# A nanobody against an EthD domain-containing protein

The target is an EthD domain-containing protein from Comamonadaceae, or possibly one domain of it. The site combines a helical face, neighbouring strands and a few loop residues.

Target sequence: MLHSHLPTDVLLLRMRVAPDALNSLRKCLEGLPDLRDLGASPGRCAWLKETGTAYVYLDLPERIALPVLAPESVAGLSAMGVGVELSRLALMQTLDGASHGQHPAVHYAVEMTPQAGWEAELQHWYAREHLPGLAGVPGCVRAQRFLNYDTGPSSLACYDLVDAQAMGSPPWLAVRNTAWSSRVRPRFTATVRTMFSLVD

Starting nanobody: QVQLQESGGGLVQAGGSLRLSCKASGILSRFGLTTWYRQAPGKERELVALISRAGIAETVDSVKGRFTISRDNVQNTVYLEMNNLKPEDTAVYYCNALGLRSPAEYWGQGTQVTVSS

Computed backbone of the complex, before any changes:
Amino acid sequence: MLHSHLPTDVLLLRMRVAPDALNSLRKCLEGLPDLRDLGASPGRCAWLKETGTAYVYLDLPERIALPVLAPESVAGLSAMGVGVELSRLALMQTLDGASHGQHPAVHYAVEMTPQAGWEAELQHWYAREHLPGLAGVPGCVRAQRFLNYDTGPSSLACYDLVDAQAMGSPPWLAVRNTAWSSRVRPRFTATVRTMFSLVD
Amino acid sequence: QVQLQESGGGLVQAGGSLRLSCKASGILSRFGLTTWYRQAPGKERELVALISRAGIAETVDSVKGRFTISRDNVQNTVYLEMNNLKPEDTAVYYCNALGLRSPAEYWGQGTQVTVSS
């Protein structure tokens, strides 16, 4: 009795994709019947050329409760790339940034799992201070945070940025250097930080 | 405008139970996070429990096992069920909500909980 349907806002597709496959990726995903039946459609597509890593955010039209979705159980999905993983995400917060309305070129993702006993403090800090603070940095177009129910770190915070210069700018560092941030960030485990290019 | 209204506070003997309610005048799904805080006389306001839009509930260690937070999206109400109450739980309990799609923050006016020994 471990099976549970969890409230899901986004399906995150993670895989490695060659450069020459990127242009058709969105159309190929739109053609998969199982994804169409869920109403899942590709939104943001982020790609890291150094490793070929792609994150594709498959948007759902509304929050729905879903069981675990193995990539093999979604016809055609495993053929889209190498090392295909599919994760259910719950949207925790989504904020327009200071540069809302500008076209983002990069997608900065911070994935981590809080140290045991720090789950409430992490949620509190992200929601009240950190995500709003980073959204307010010039160059940030949108800031979002998700809970990942499946493979990988349990927290995904991501920032659509006009360019990579926003990350590490003086206003960005001021947000990262608050007293609260200094108490919470040492409690990050399994941390992965990735600066992707956004793919149209 | 969204307003939060707490109810359910009162006087109870140690070991007793209370259920606090936080009713939103709008739709709860517009909030990313709803939080209960408490403030005892002469002390700083402290986090007690929170529940996300996804229904992920967390409580602080000092009340874990005794307090449960939950939400009812039909009635747009968040609950704090408090069991095995102790005199140190005496405080004004405040409901807070943070916007899902904006940094807006909303506070209730608080409800007094008094636990007598």

Every effect reported here is computed from a predicted structure, and nothing is measured. Numbering runs sequentially along each chain and follows no antibody scheme. Each step makes substitutions in the parent sequence, the best nanobody so far.

## The CDR loops across the helix and strands

Step 1 combines R53Q and A54T in CDR2. Arg53 forms a salt bridge with target Asp9 and, despite their like charges, lies against target Arg63 with a backbone hydrogen bond. Ala54 only grazes the surface. Predicted affinity is lower. Thr54 takes over the Arg63 contacts, but Gln53 finds no stable partner. The lost salt bridge may contribute, though the two substitutions cannot be separated.

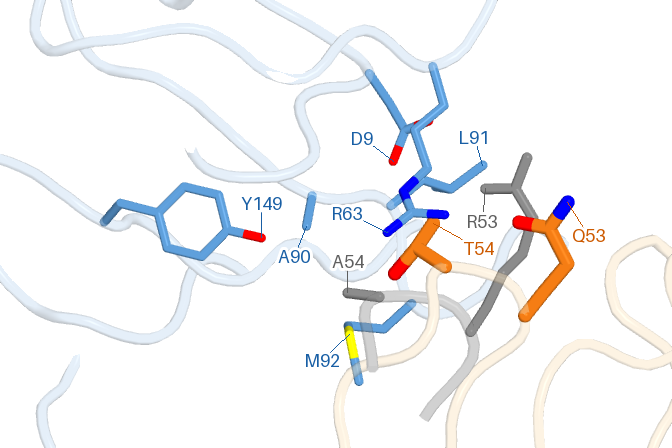
R53Q and A54T near target Asp9 and Arg63, with old side chains gray, new ones orange and target residues blue. These views use one predicted model apiece and draw its polar contacts as dashes; a bond that most other predictions lack is treated as absent in the text.

Step 2 makes G99R in CDR3, where the glycine brushes target Gln93. Predicted affinity is essentially unchanged. Arg99 makes no lasting contact, so its charge seems to add nothing. Elsewhere, binder Leu33 loses contact with target Ala127, and binder Tyr37 its hydrogen bond to target Arg128.

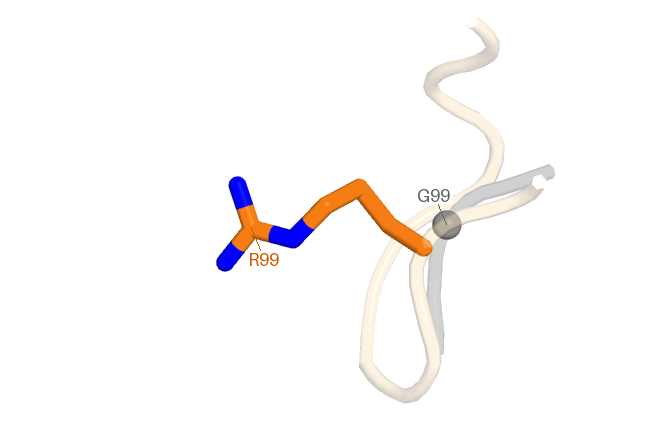
G99R, with no target residue close enough to draw.

In step 3, L50Y replaces a CDR2 leucine resting on Ala120, Gln123 and His124 of the target helix. The result is far lower predicted affinity, and the nanobody cannot be placed reliably. A tyrosine ring is probably too bulky for this spot.

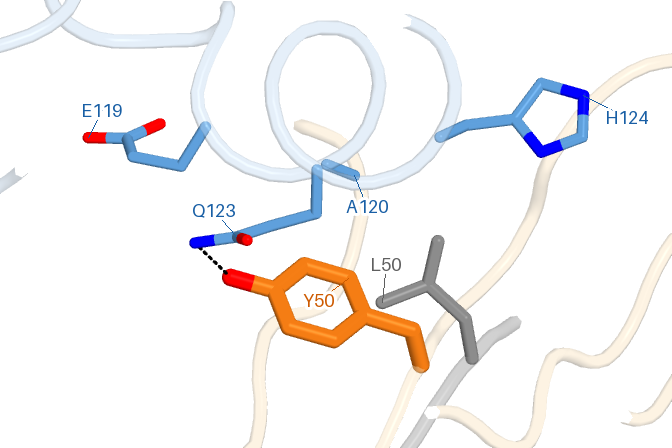
L50Y beside target Ala120, Gln123 and His124.

Step 4 pairs R53F, at the arginine bridging to target Asp9, with I56P, at an isoleucine lying on target Leu147. Predicted affinity stays about level. Phe53 leans on target Arg63, while Pro56 scarcely reaches Leu147. Relief of the repulsion between the arginines may offset the lost contacts.

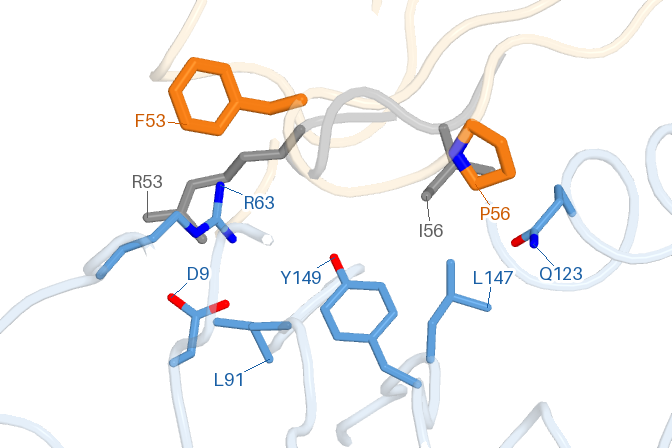
R53F and I56P with target Asp9, Arg63 and Leu147.

Step 5, L33T, changes the CDR1 leucine that covers target Ala127. Predicted affinity is much lower, with no dependable binding orientation. Threonine is shorter and more polar, and probably cannot supply the same hydrophobic cover.

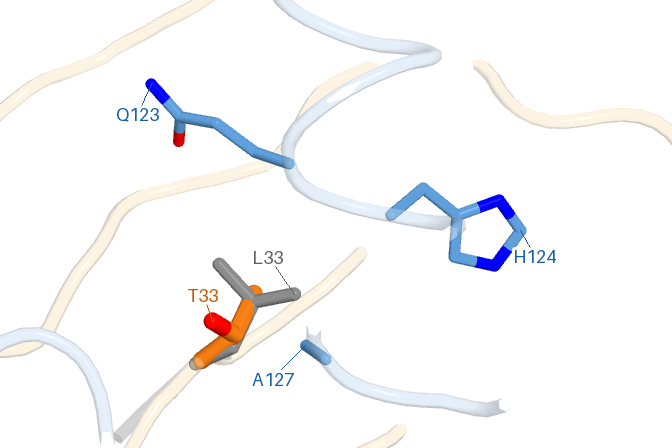
L33T facing target Gln123, His124 and Ala127.

Step 6 makes G99M at the glycine that skims target Gln93. Predicted affinity is higher, and this becomes the parent sequence. Met99 has no persistent target contact, although binder Leu47 now reaches target Ala120. The contacts do not really explain the gain, and simply replacing glycine was not enough with arginine.

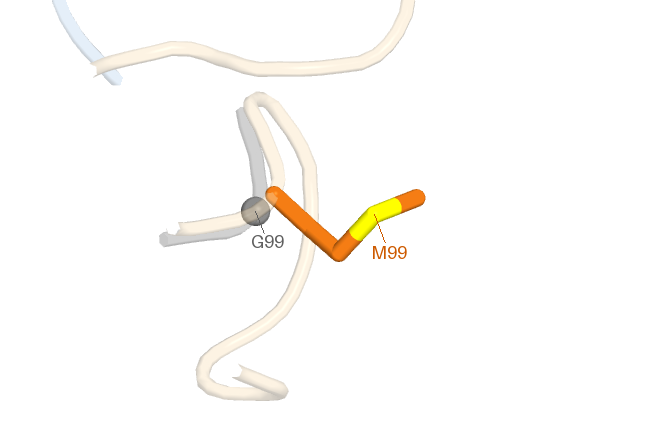
G99M, with no target residue within drawing range.

## CDR2 and its neighbours

Step 7 combines R53F with the reversion M99G. Arg53 engages target Asp9 and Arg63, while Met99 has no regular partner. Predicted affinity falls far lower. Phe53 keeps the backbone hydrogen bond to Arg63 and rests on it and target Leu91, without the salt bridge; Gly99 again brushes target Gln93. Undoing the previous gain probably contributes, but the phenylalanine may share the cost.

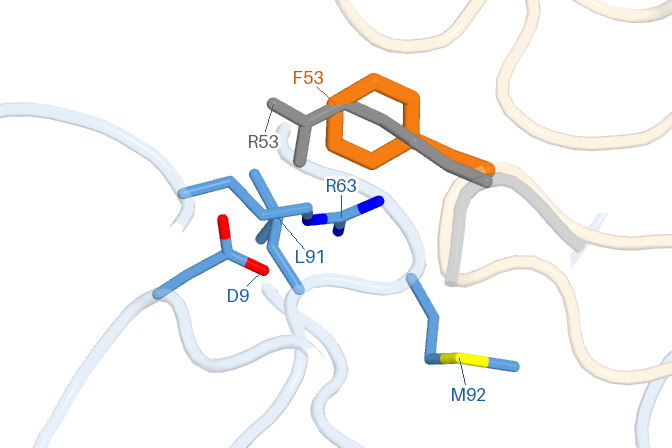
R53F among target Asp9, Arg63, Leu91 and Met92.

Step 8 is E58Y. The glutamate sits against target Glu119 and Ala120, placing like charges close together. The variant has lower predicted affinity. Tyr58 keeps both contacts, adds target Gln123 and removes the charge conflict, so the contacts leave this loss unexplained.

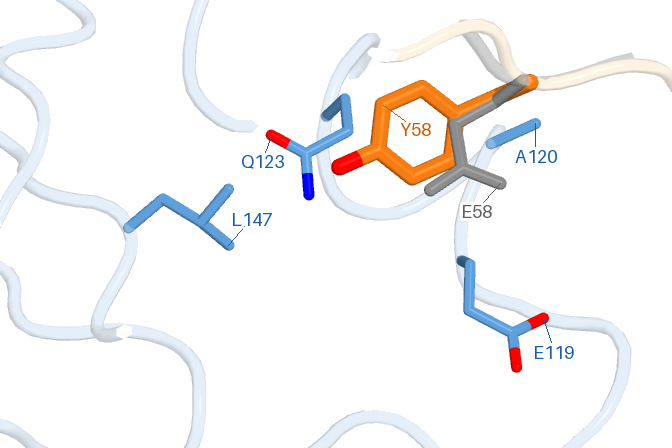
E58Y against target Glu119, Ala120 and Gln123.

Step 9 makes R53Y alone, again replacing the partner of target Asp9 and Arg63. There is little change in predicted affinity. Tyr53 retains the backbone hydrogen bond and packing with Arg63 and adds target Leu91, while binder Leu47 leaves target Ala120. New packing and less repulsion plausibly compensate for the salt bridge. The parent sequence keeps Arg53.

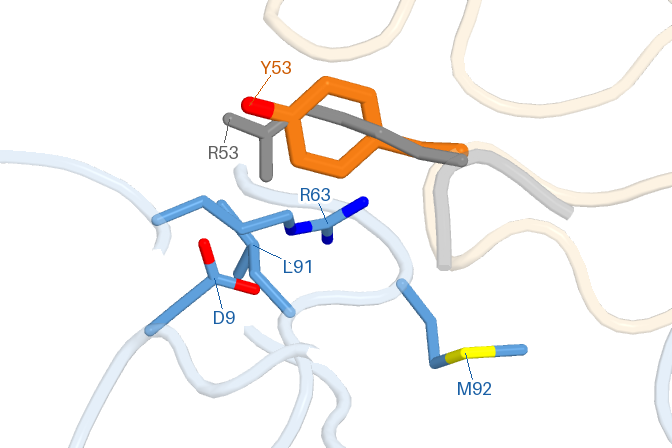
R53Y near target Asp9, Arg63 and Leu91.

## The target strand from Leu91 to Leu95

Step 10, G32A, adds a methyl group to a CDR1 glycine that just meets target Met92. Predicted affinity comes out higher, and Ala32 joins Met99 in the parent sequence. The alanine sits on target Gln93. Binder Arg53 now hydrogen-bonds to the backbone of target Leu91, and binder Met99 gains a backbone hydrogen bond to Gln93, though binder Leu47 loses target Ala120. The methyl may fill a small gap and settle the loops against the strand.

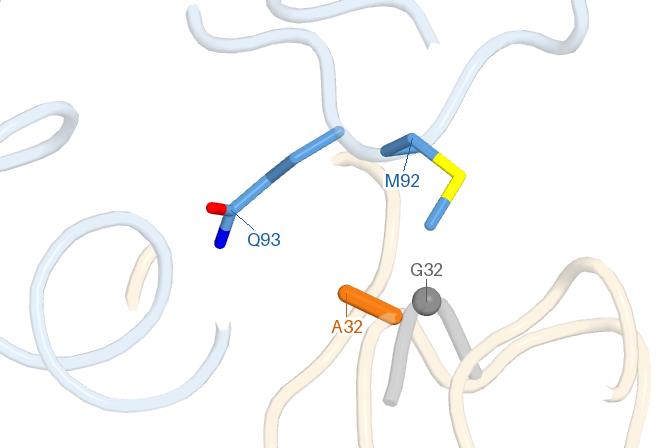
G32A beside target Met92 and Gln93.

Step 11 brings together R53N and P103L. Arg53 bonds to target Asp9 and Leu91, and Pro103 in CDR3 lightly touches target Leu95. Predicted affinity is far lower, and no convincing complex emerges. Lost polar contacts or a loop loosened by removing proline could each be responsible.

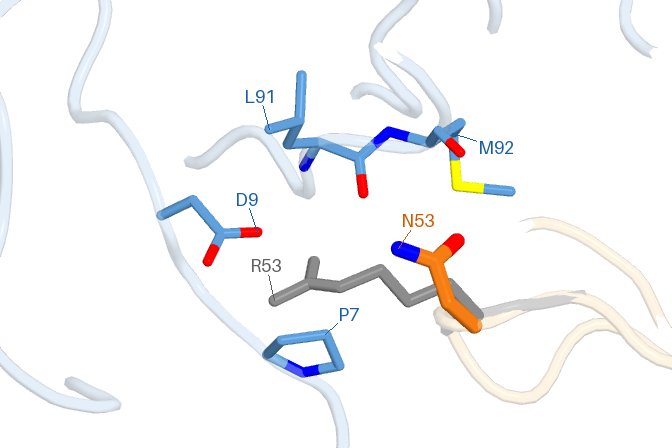
R53N, laid onto the earlier design's pose, near target Asp9, Leu91 and Met92.

In step 12, L100R replaces a CDR3 leucine that lies on target Leu91 and Gln93 and pairs its backbone with that of target Thr94. Much lower predicted affinity follows. The backbone pairing survives, but the side-chain packing goes, as does the bond from binder Met99 to Gln93. This patch seems to need a hydrophobic side chain as well as backbone pairing.

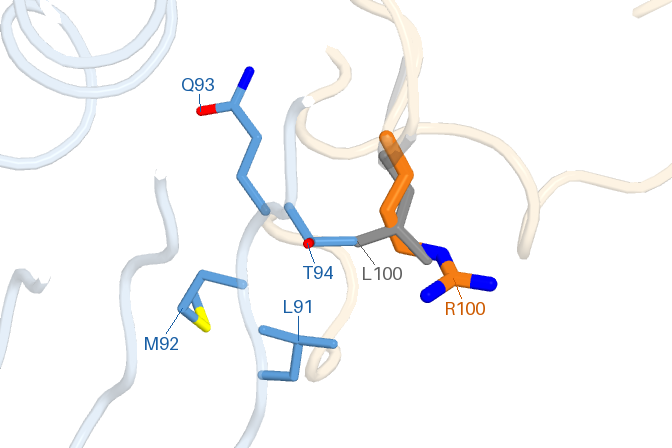
L100R along target Leu91, Met92, Gln93 and Thr94.

## The helical face and the adjoining strand

Step 13 combines L33N and R53Y. In this parent, Leu33 contacts target His124 and Ala127, and Arg53 bonds to target Asp9 and Leu91. Predicted affinity is far lower, leaving the nanobody's placement uncertain. Since R53Y was tolerated in an earlier parent and L33T was not, the polar replacement of Leu33 is the likelier cause.

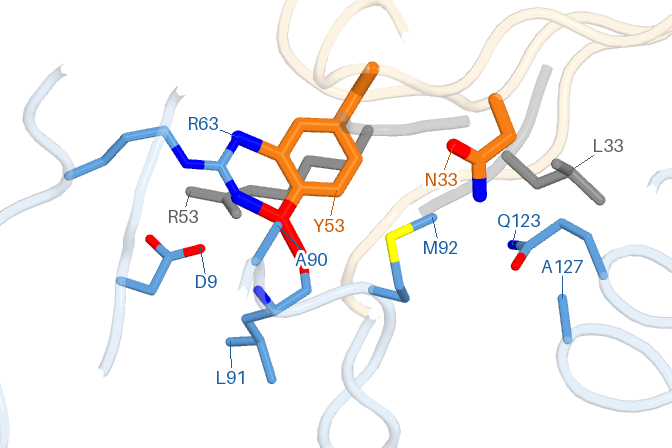
L33N and R53Y with target Asp9, Arg63, Leu91 and Ala127.

Step 14 makes L33A and L50Y, at leucines that together cover target Ala120, Gln123, His124 and Ala127. The pair gives much lower predicted affinity and no trustworthy arrangement of the chains. L50Y alone did this earlier, and shrinking residue 33 evidently does not rescue it.

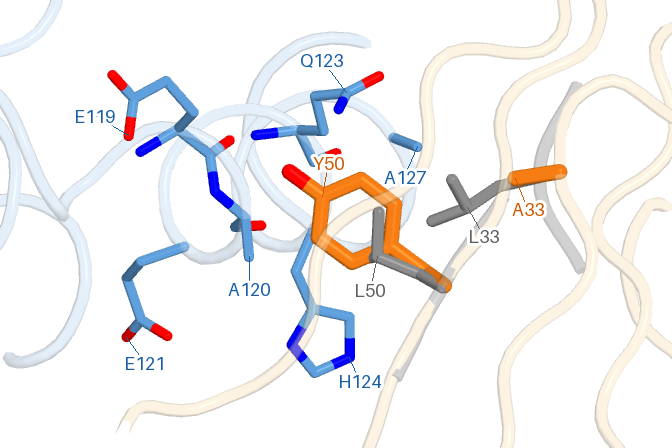
L33A and L50Y, laid onto the earlier design's pose, facing target Ala120, Gln123, His124 and Ala127.

Step 15, L98F, alters the CDR3 leucine nestled against target Ala127 and Arg128. Predicted affinity drops far lower, and the binding geometry is unresolved. Phenylalanine is also hydrophobic, so its size and rigid shape are the probable difficulty.

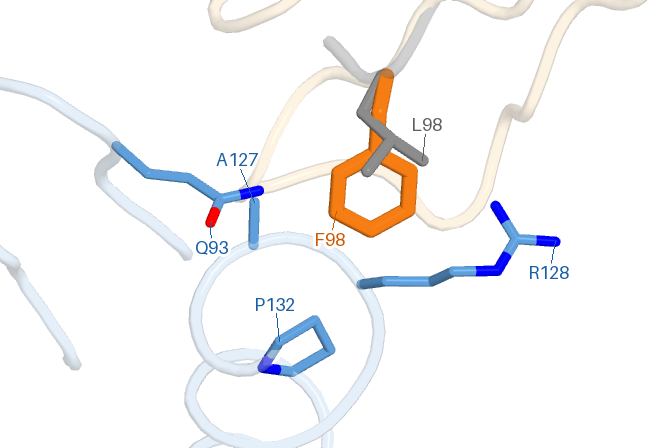
L98F, laid onto the earlier design's pose, near target Ala127 and Arg128.

Step 16 pairs A32S with R53S. Ala32 rests on target Gln93, while Arg53 bonds to target Asp9 and the Leu91 backbone. Predicted affinity is higher, and both serines are kept. Ser32 stays on Gln93 and adds a hydrogen bond to the backbone of target Met92. Ser53 gives up the salt bridge, retains the Leu91 bond, and makes side-chain and backbone hydrogen bonds to target Arg63. Binder Leu100 shifts from Gln93 to Met92, and binder Met99 loses its bond to Gln93. Small hydroxyl groups probably suit the exposed strand backbone, and Ser53 avoids repelling Arg63, but neither substitution can be credited alone.

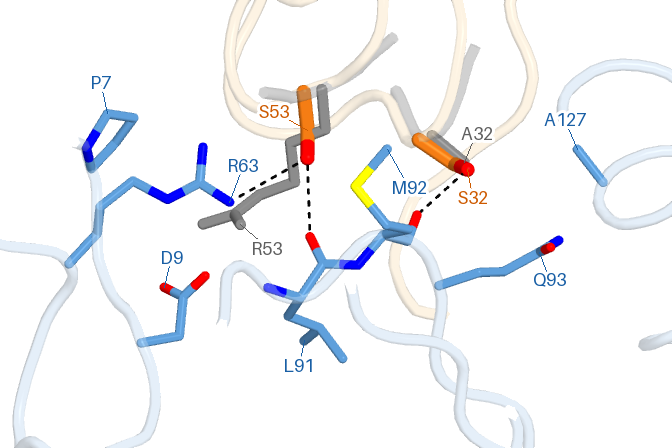
A32S and R53S with target Arg63, Leu91, Met92 and Gln93.

## The interface as a whole

The best design comes from step 16 and carries G32S, R53S and G99M relative to the start. Its predicted affinity is far higher than the starting nanobody's, and its interface is modelled with confidence.

Final nanobody: QVQLQESGGGLVQAGGSLRLSCKASGILSRFSLTTWYRQAPGKERELVALISSAGIAETVDSVKGRFTISRDNVQNTVYLEMNNLKPEDTAVYYCNALMLRSPAEYWGQGTQVTVSS

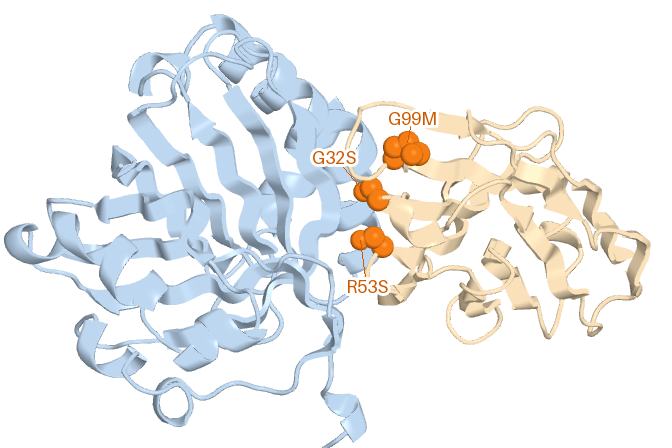
The final complex, with the target pale blue, the binder pale orange and side chains that differ from the start as orange spheres.

Against the target helix, the predictions favor leucines at binder positions 33, 50 and 98, covering target Gln123, His124, Ala127 and Arg128. Around them, binder Tyr37 hydrogen-bonds to His124 and Arg128, binder Leu47 rests on His124, and binder Glu105 forms a salt bridge with Arg128, although these supporting positions are never varied.

Along the target strand, they favor binder Leu100, which supplies both packing and backbone pairing, and small hydrogen-bonding side chains at 32 and 53. The salt bridge to target Asp9 appears dispensable when other contacts replace it. Methionine is preferred at binder position 99, and glutamate over tyrosine at 58, for reasons the contacts do not reveal.

In the binder, the predictions argue against aromatic rings at 50 or 98, shorter polar residues at 33, and arginine at 100.